# An antibody Fv against a bacterial carrier domain

The binder covers a surface of short helices and loops on a bacterial carrier domain-containing protein, where hydrophobic side chains lie among polar and acidic ones. All structures and binding outcomes here are computed, not measured.

Target: MIRRFVESHMVALEDHPGLGDQDNFFERGFVDSLFATQLIAFLESRLGIVVTDEDLDVANFCSIARVAEFVGRKKSV

Starting Fv: VH: QVQLKESGPGLVAPSQSLSITCTVSGLKTKDAIINWVRQPPGKGLEWLGMIWFFENKYYNSTLKSRLSISKDNSKSQIFLKMNSLQTIDDARYYCVRVTFAGNVMDYWGQGTLVTVSA VL: QAVVTQESALTTSPGETVTLTCRSSTGVINPDNAVNWVQEKPDHLFTGLIGAFGNKDPGVPARFSGSLIGDKAALTITGAQTEDEAIYFCALYHNNVWVFGGGTKLTVL

This is the structural model for those sequences.
Amino acid sequence: MIRRFVESHMVALEDHPGLGDQDNFFERGFVDSLFATQLIAFLESRLGIVVTDEDLDVANFCSIARVAEFVGRKKSV
Amino acid sequence: QVQLKESGPGLVAPSQSLSITCTVSGLKTKDAIINWVRQPPGKGLEWLGMIWFFENKYYNSTLKSRLSISKDNSKSQIFLKMNSLQTIDDARYYCVRVTFAGNVMDYWGQGTLVTVSA
Amino acid sequence: QAVVTQESALTTSPGETVTLTCRSSTGVINPDNAVNWVQEKPDHLFTGLIGAFGNKDPGVPARFSGSLIGDKAALTITGAQTEDEAIYFCALYHNNVWVFGGGTKLTVL
Repeated sequence: MIRRFVESHMVALEDHPGLGDQDNFFERGFVDSLFATQLIAFLESRLGIVVTDEDLDVANFCSIARVAEFVGRKKSV
Repeated sequence: QVQLKESGPGLVAPSQSLSITCTVSGLKTKDAIINWVRQPPGKGLEWLGMIWFFENKYYNSTLKSRLSISKDNSKSQIFLKMNSLQTIDDARYYCVRVTFAGNVMDYWGQGTLVTVSA
Repeated sequence: QAVVTQESALTTSPGETVTLTCRSSTGVINPDNAVNWVQEKPDHLFTGLIGAFGNKDPGVPARFSGSLIGDKAALTITGAQTEDEAIYFCALYHNNVWVFGGGTKLTVL
């Protein structure tokens, strides 16, 4: 689910090797900075997660693995 | 409380370079998207460029050849450099934070006035 | 390159609902074009009102709302107040580029 969402928002990069789970998709330029807003809205609407101001650390949202870890933490409480 | 403050030279001679520093307090610049915007006297706003949380940089295409944006997260400072100034570059220069959740231009500096004169 | 067009001036009265619009020369404004609304008051006091998808900072009065209407972005002030007299800019974001509109001077008489 997370991978498909990220992939649907990727910019067209002819030479990128594809999206790995550990790839920092902001740093690599795979998505634009609006994507952070879109991703958080997706997590809230589709997964029912509440994203608080304390959660707003870019490290939580910068790769598929990081997002999955964040979702796991939010759902376990 | 979050504050952004621009510090610049005031007067710049024609053809010289402009350097402005944005000093940020109350937030971590590593998680911030900082934009540079200018307003010529009596005119509207013009976006100059931005620097992301991972130092990706994007510029106004008409000005790109003259602009350089950088930052030092350890000092909470963002820097704008502009080369080859002319009188058309007279403006108040602002640094602006854009939230990464919501994409709101929420915090503006007070701006620093730059005048290009001989 | 996009040109963003706004009304140059609008006049309203206290208590009235007023809508400011923002149009792009490149066509329809949609969610991929995050639209911001920014207020300028004297002396160079800038305040962000509306961000992408209608997001607002907590301090922004409830009377301000952002929307997409047809091919335009809109800022609606429901029940305008005299302190809302200001210049309002829209800014269009797409693919890591911002473009500002020329600004609308709102007069509240």

Numbering runs sequentially along each chain, not by an antibody scheme. Each mutant is built on, and compared with, the best design so far, the incumbent.

## The heavy-chain loops around target V58

With heavy-chain F54S/F100I, is binding tightened or loosened? Greatly loosened, the prediction says. In CDR-H2, F54 lies against target N24, F26, E27, V58 and C62, while F100 in CDR-H3 covers target A36, I40, L56 and F61. The mutant has no reliable pose. Losing both rings plausibly costs too much packing, though their shares cannot be separated.

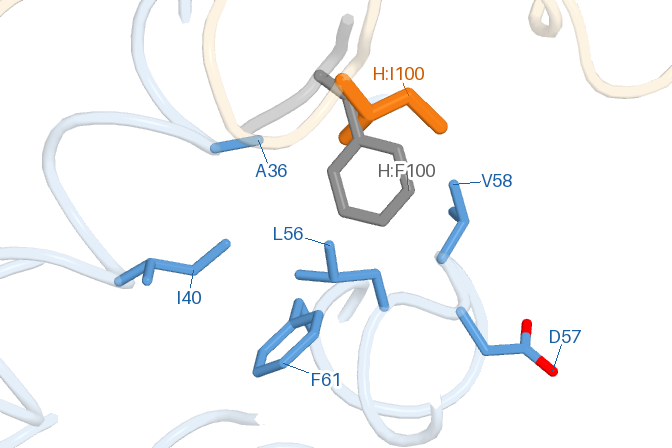
Heavy-chain F100I near target A36, I40, L56 and F61, with the old side chain gray, the new one orange and target residues blue. In every panel, a dashed line is a polar contact in that particular model; some don't hold up in repeat predictions, and the text doesn't count them.

How is heavy-chain D31N/W52L expected to compare? It likely improves binding and becomes the incumbent. In CDR-H1, N31 keeps the hydrogen bond to the target's V58 backbone and rests against target D57, plausibly relieving a repulsion between aspartates. L52 retains target S33 but gives up tryptophan's contacts with F26 and D32. Light-chain Y93 gains a hydrogen bond to target D32.

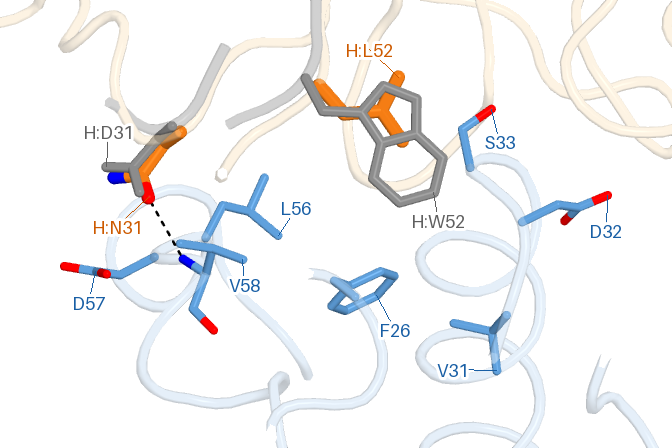
Heavy-chain D31N/W52L with target F26, D32, S33, D57 and V58.

Should heavy-chain N31L with light-chain N96A bind worse than the incumbent? Yes, far worse by prediction. N31 hydrogen-bonds to the target's V58 backbone, and N96 in CDR-L3 to target S33. No dependable pose emerges, perhaps because neither new side chain can form such bonds.

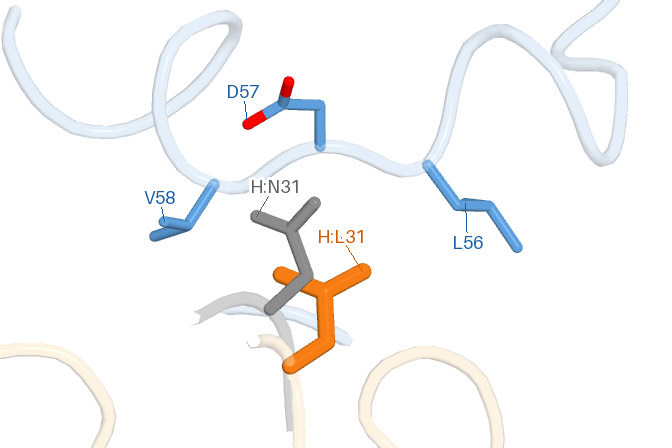
Heavy-chain N31L beside target L56, D57 and V58.

What does heavy-chain F54N/N56T do to complex formation? It is predicted to disfavour it strongly. The swaps remove the ring beside target F26 and V58 and the asparagine bonded to the target's E27 backbone. The pose is uncertain, but a small polar residue at 54 again accompanies a large loss.

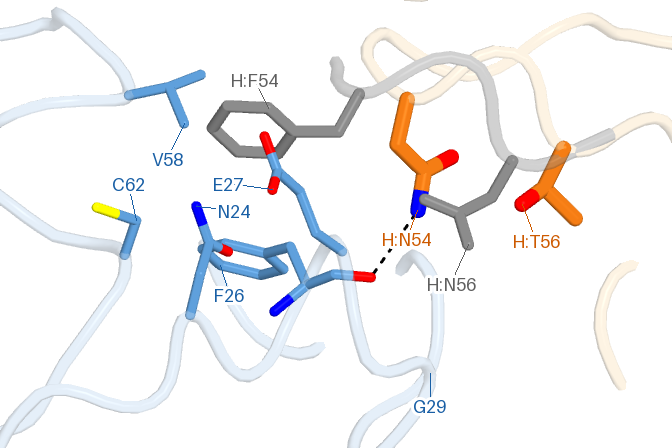
Heavy-chain F54N/N56T near target N24, F26, E27 and V58.

True or false: heavy-chain N31H with light-chain A34I binds less tightly than the incumbent? True, and by a wide predicted margin. H31 only grazes target D57 and V58, and I34 in CDR-L1 loses alanine's contact with target L34. Heavy-chain N103 also loses its backbone bond to target T37. The larger side chains may fit poorly.

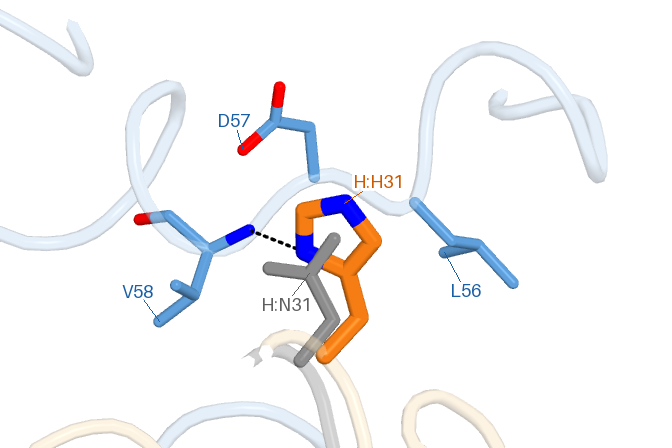
Heavy-chain N31H beside target D57 and V58.

## CDR-H2 and the target's N24 to S33 stretch

Does heavy-chain F54Y/N103F with light-chain N96D favour or disfavour binding? It favours binding in the model and is carried forward. Y54 keeps most of the ring's packing and adds a hydrogen bond to target N24. F103 in CDR-H3 trades a backbone bond for packing across target S33, L34 and T37. D96 retains the bonds to target S33, despite the like charge of target D32 nearby, and light-chain D32 gains one to target Q38. No single swap can claim the improvement.

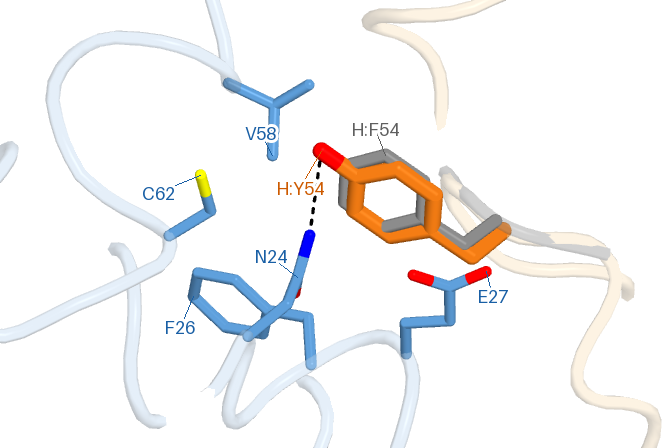
Heavy-chain F54Y among target N24, F26, E27, V58 and C62.

With heavy-chain K30L/Y54F and light-chain A52Y, is binding tightened or loosened? Much loosened, by the look of the model. L30, like the lysine, hardly reaches the target, and F54 lacks the bond to target N24. Light-chain Y52 spreads over target L34, T37 and Q38, while its neighbour F53 loses T37. Since F54 served in earlier incumbents, crowding by Y52 is a plausible contributor.

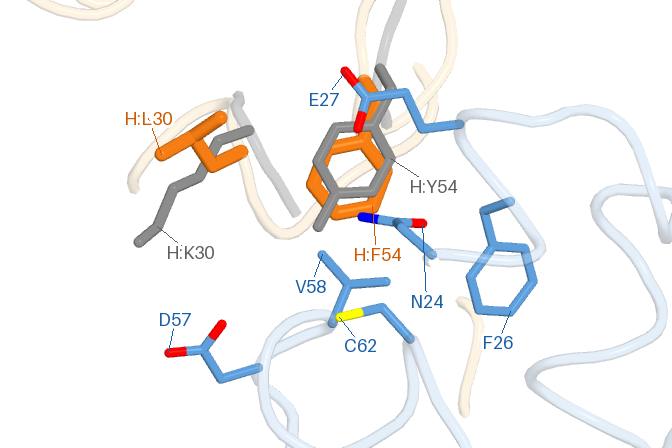
Heavy-chain K30L/Y54F with target N24, F26, D57 and V58.

What is the expected outcome of heavy-chain L52Q/T99H? Likely improved binding, so it takes over as incumbent. Q52 hydrogen-bonds to target S33, where leucine only packed, and an amide seems a natural partner for that hydroxyl. Position 99 in CDR-H3 stays marginal, brushing target L56 instead of T37. Other contacts shift too, including the loss of light-chain Y93's bond to target S33, so the cause remains uncertain.

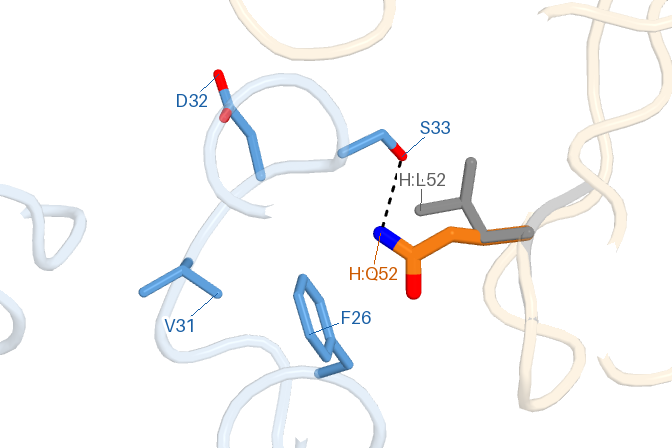
Heavy-chain L52Q near target F26, D32 and S33.

## Around the target's L34 to Q38 helix

Should light-chain D32N/D57N bind worse than the incumbent? No, it is expected to bind about the same, and the incumbent stays. Either residue at 32 hydrogen-bonds to target Q38, suggesting that the charge is dispensable. Light-chain 57 makes no lasting contact either way.

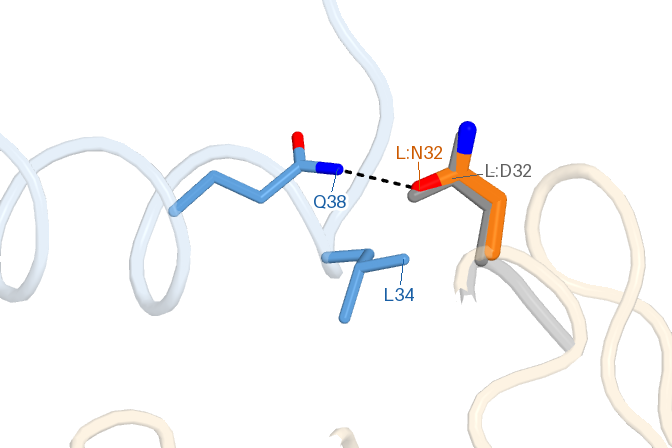
Light-chain D32N beside target L34 and Q38.

How does heavy-chain N56T/F103I affect complex formation? It is strongly disfavoured in the prediction. T56 loses the hydrogen bond that N56 now makes to the target's F26 backbone. I103 keeps target L34 but not S33 or T37, and heavy-chain N31 and Q52 lose their bonds as well. N56T has now appeared in two large losses, though never alone.

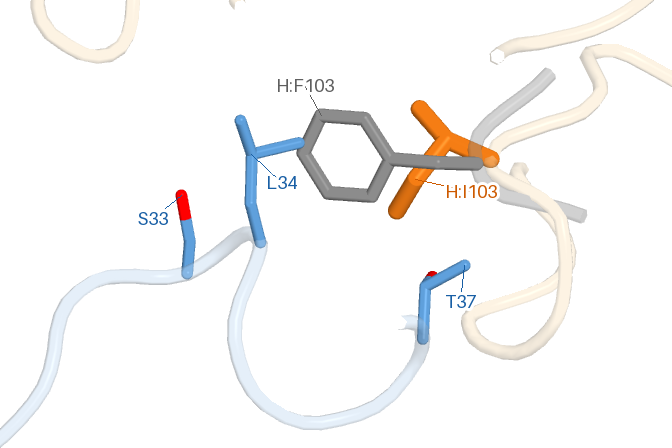
Heavy-chain F103I against target S33, L34 and T37.

True or false: heavy-chain G102R/M105F binds less tightly than the incumbent? False; predicted binding is roughly equal, and the mutant is not kept. In CDR-H3, arginine skims target T37 just as glycine does, and position 105 stays off the target, which may explain why added bulk matters little.

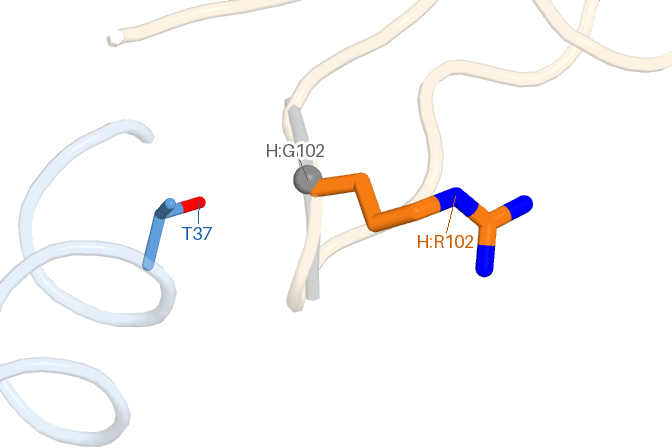
Heavy-chain G102R near target T37.

Does light-chain D32N/V35P/F53R favour or disfavour binding? It is predicted to do neither, so the incumbent stands. N32 keeps the bond to target Q38, and position 35 remains out of contact. In CDR-L2, R53 gives up target L34 and Q38, keeps T37, reaches A41 and forms a salt bridge with E44. That charge pair may offset the lost ring packing.

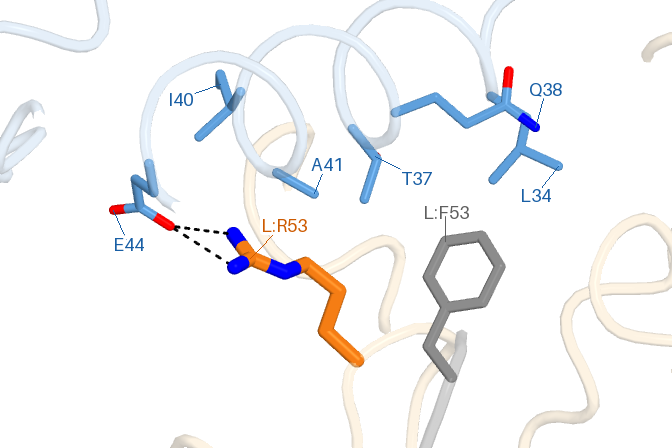
Light-chain F53R with target L34, T37, Q38, A41 and E44.

## CDR-H3 and the target's A36, T37 and I40

With heavy-chain M50T/F100Q, is binding tightened or loosened? Seemingly neither in the model, and the incumbent remains. T50 drops a faint contact with target S33. Q100 keeps target A36 and a backbone bond to T37 but loses I40, L56 and F61. The contacts do not explain why this costs so little.

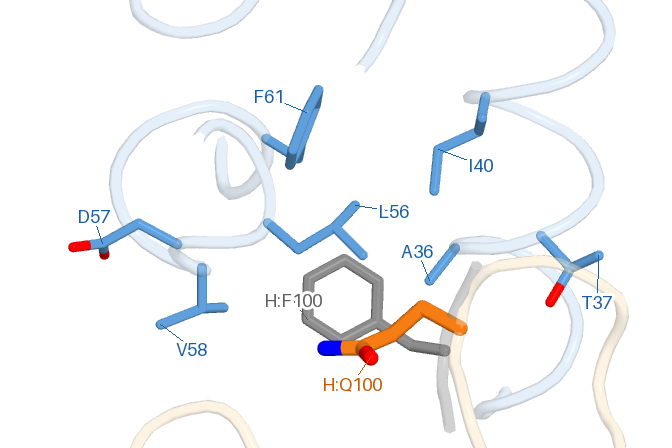
Heavy-chain F100Q near target A36, T37, I40, L56 and F61.

How is heavy-chain Q52G/G102S/F103G expected to fare? Binding is likely impaired. G52 cannot make glutamine's side-chain bond to target S33, and G103 leaves S33 and L34, only brushing T37. S102 remains peripheral. Light-chain W98 picks up target L34, apparently without making up for the missing side chains.

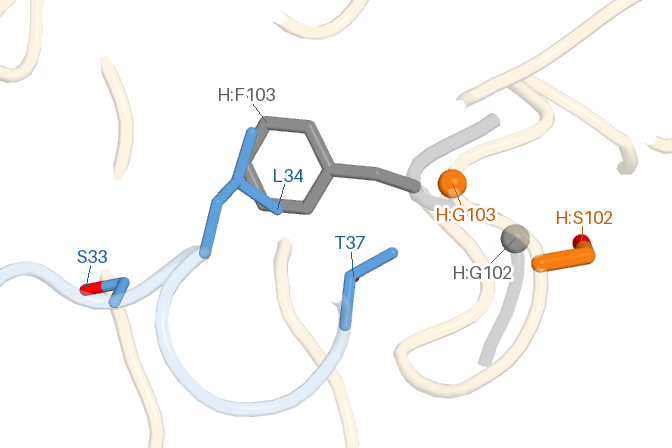
Heavy-chain G102S/F103G beside target S33, L34 and T37.

Should heavy-chain Q52K/F100N bind worse than the incumbent? Yes, the model expects much weaker binding. K52 still hydrogen-bonds to target S33. N100 keeps a backbone bond to target T37 but none of the ring's packing, not even the A36 contact that glutamine preserved. Its shorter reach may matter, as may lysine's charge.

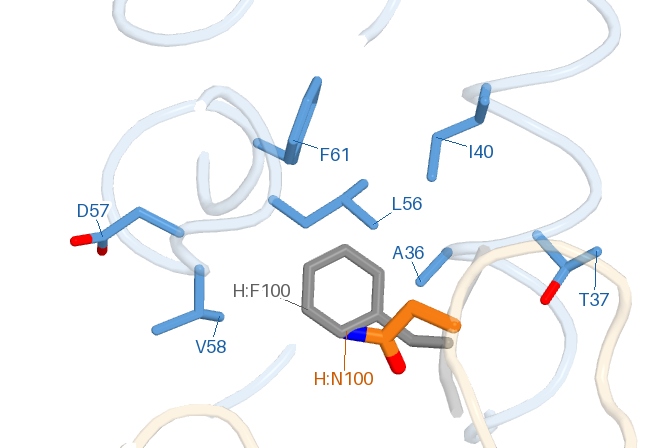
Heavy-chain F100N near target A36, T37, I40, L56 and F61.

What does heavy-chain N31R/F100T with light-chain D96G do to complex formation? It is predicted to disfavour it heavily. R31 leaves target D57 and V58 for E54 and L56. T100 holds target T37, I40 and L56 but loses A36 and F61. G96 gives up the bonds to target S33, and heavy-chain Y54 loses target N24. Several anchors change together, so none can be singled out.

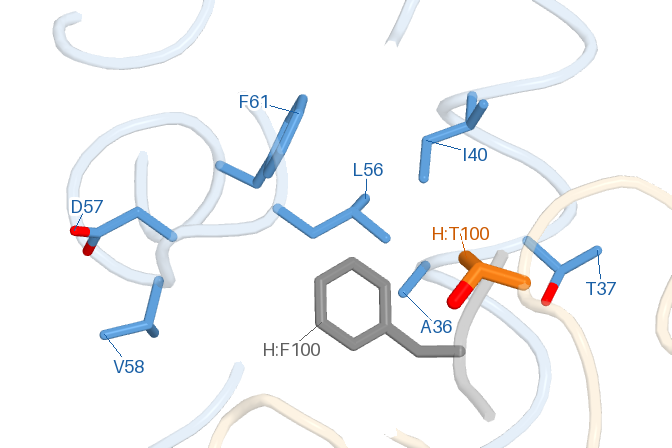
Heavy-chain F100T near target A36, I40, L56 and F61.

## The whole interface

The best design carries heavy-chain D31N/W52Q/F54Y/T99H/N103F and light-chain N96D. It is predicted to bind far better than the starting Fv, with a confidently modelled interface.

Final Fv: VH: QVQLKESGPGLVAPSQSLSITCTVSGLKTKNAIINWVRQPPGKGLEWLGMIQFYENKYYNSTLKSRLSISKDNSKSQIFLKMNSLQTIDDARYYCVRVHFAGFVMDYWGQGTLVTVSA VL: QAVVTQESALTTSPGETVTLTCRSSTGVINPDNAVNWVQEKPDHLFTGLIGAFGNKDPGVPARFSGSLIGDKAALTITGAQTEDEAIYFCALYHNDVWVFGGGTKLTVL

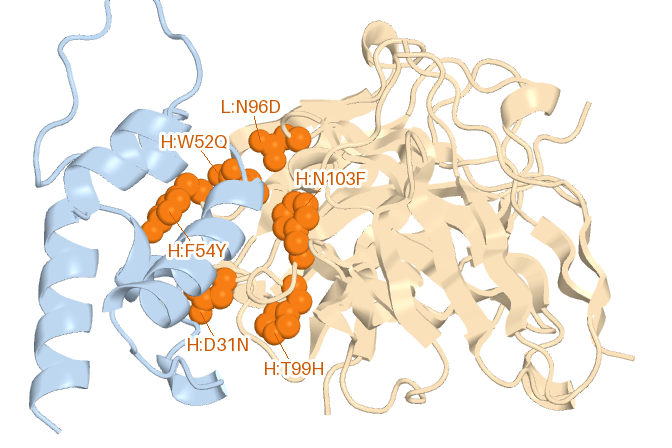
The final complex, with the target pale blue, the binder pale orange and side chains that differ from the start as orange spheres.

Although every swap was tested in combination, the predictions favour aromatic cover on the target's hydrophobic patches: heavy-chain F53 and Y54 over F26 and V58, and heavy-chain F103 across S33, L34 and T37. Heavy-chain F100 covers target A36, I40, L56 and F61. Glutamine is tolerated there, whereas mutants with isoleucine, asparagine or threonine fare badly.

At the polar sites, they favour hydrogen-bonding side chains: heavy-chain N31 for the target's V58 backbone, heavy-chain N56 for its F26 backbone, and heavy-chain Q52 and light-chain D96 for its S33. Light-chain 32 accepts aspartate or asparagine, light-chain 53 accepts arginine, and heavy-chain 102 and 105 tolerate bulk.

The predictions argue against small polar residues at heavy-chain 54, threonine at heavy-chain 56, and leucine, histidine or arginine at heavy-chain 31. They also disfavour mutants that shrink heavy-chain 103, strip the polar group from light-chain 96, or enlarge the light-chain alanines at 34 and 52.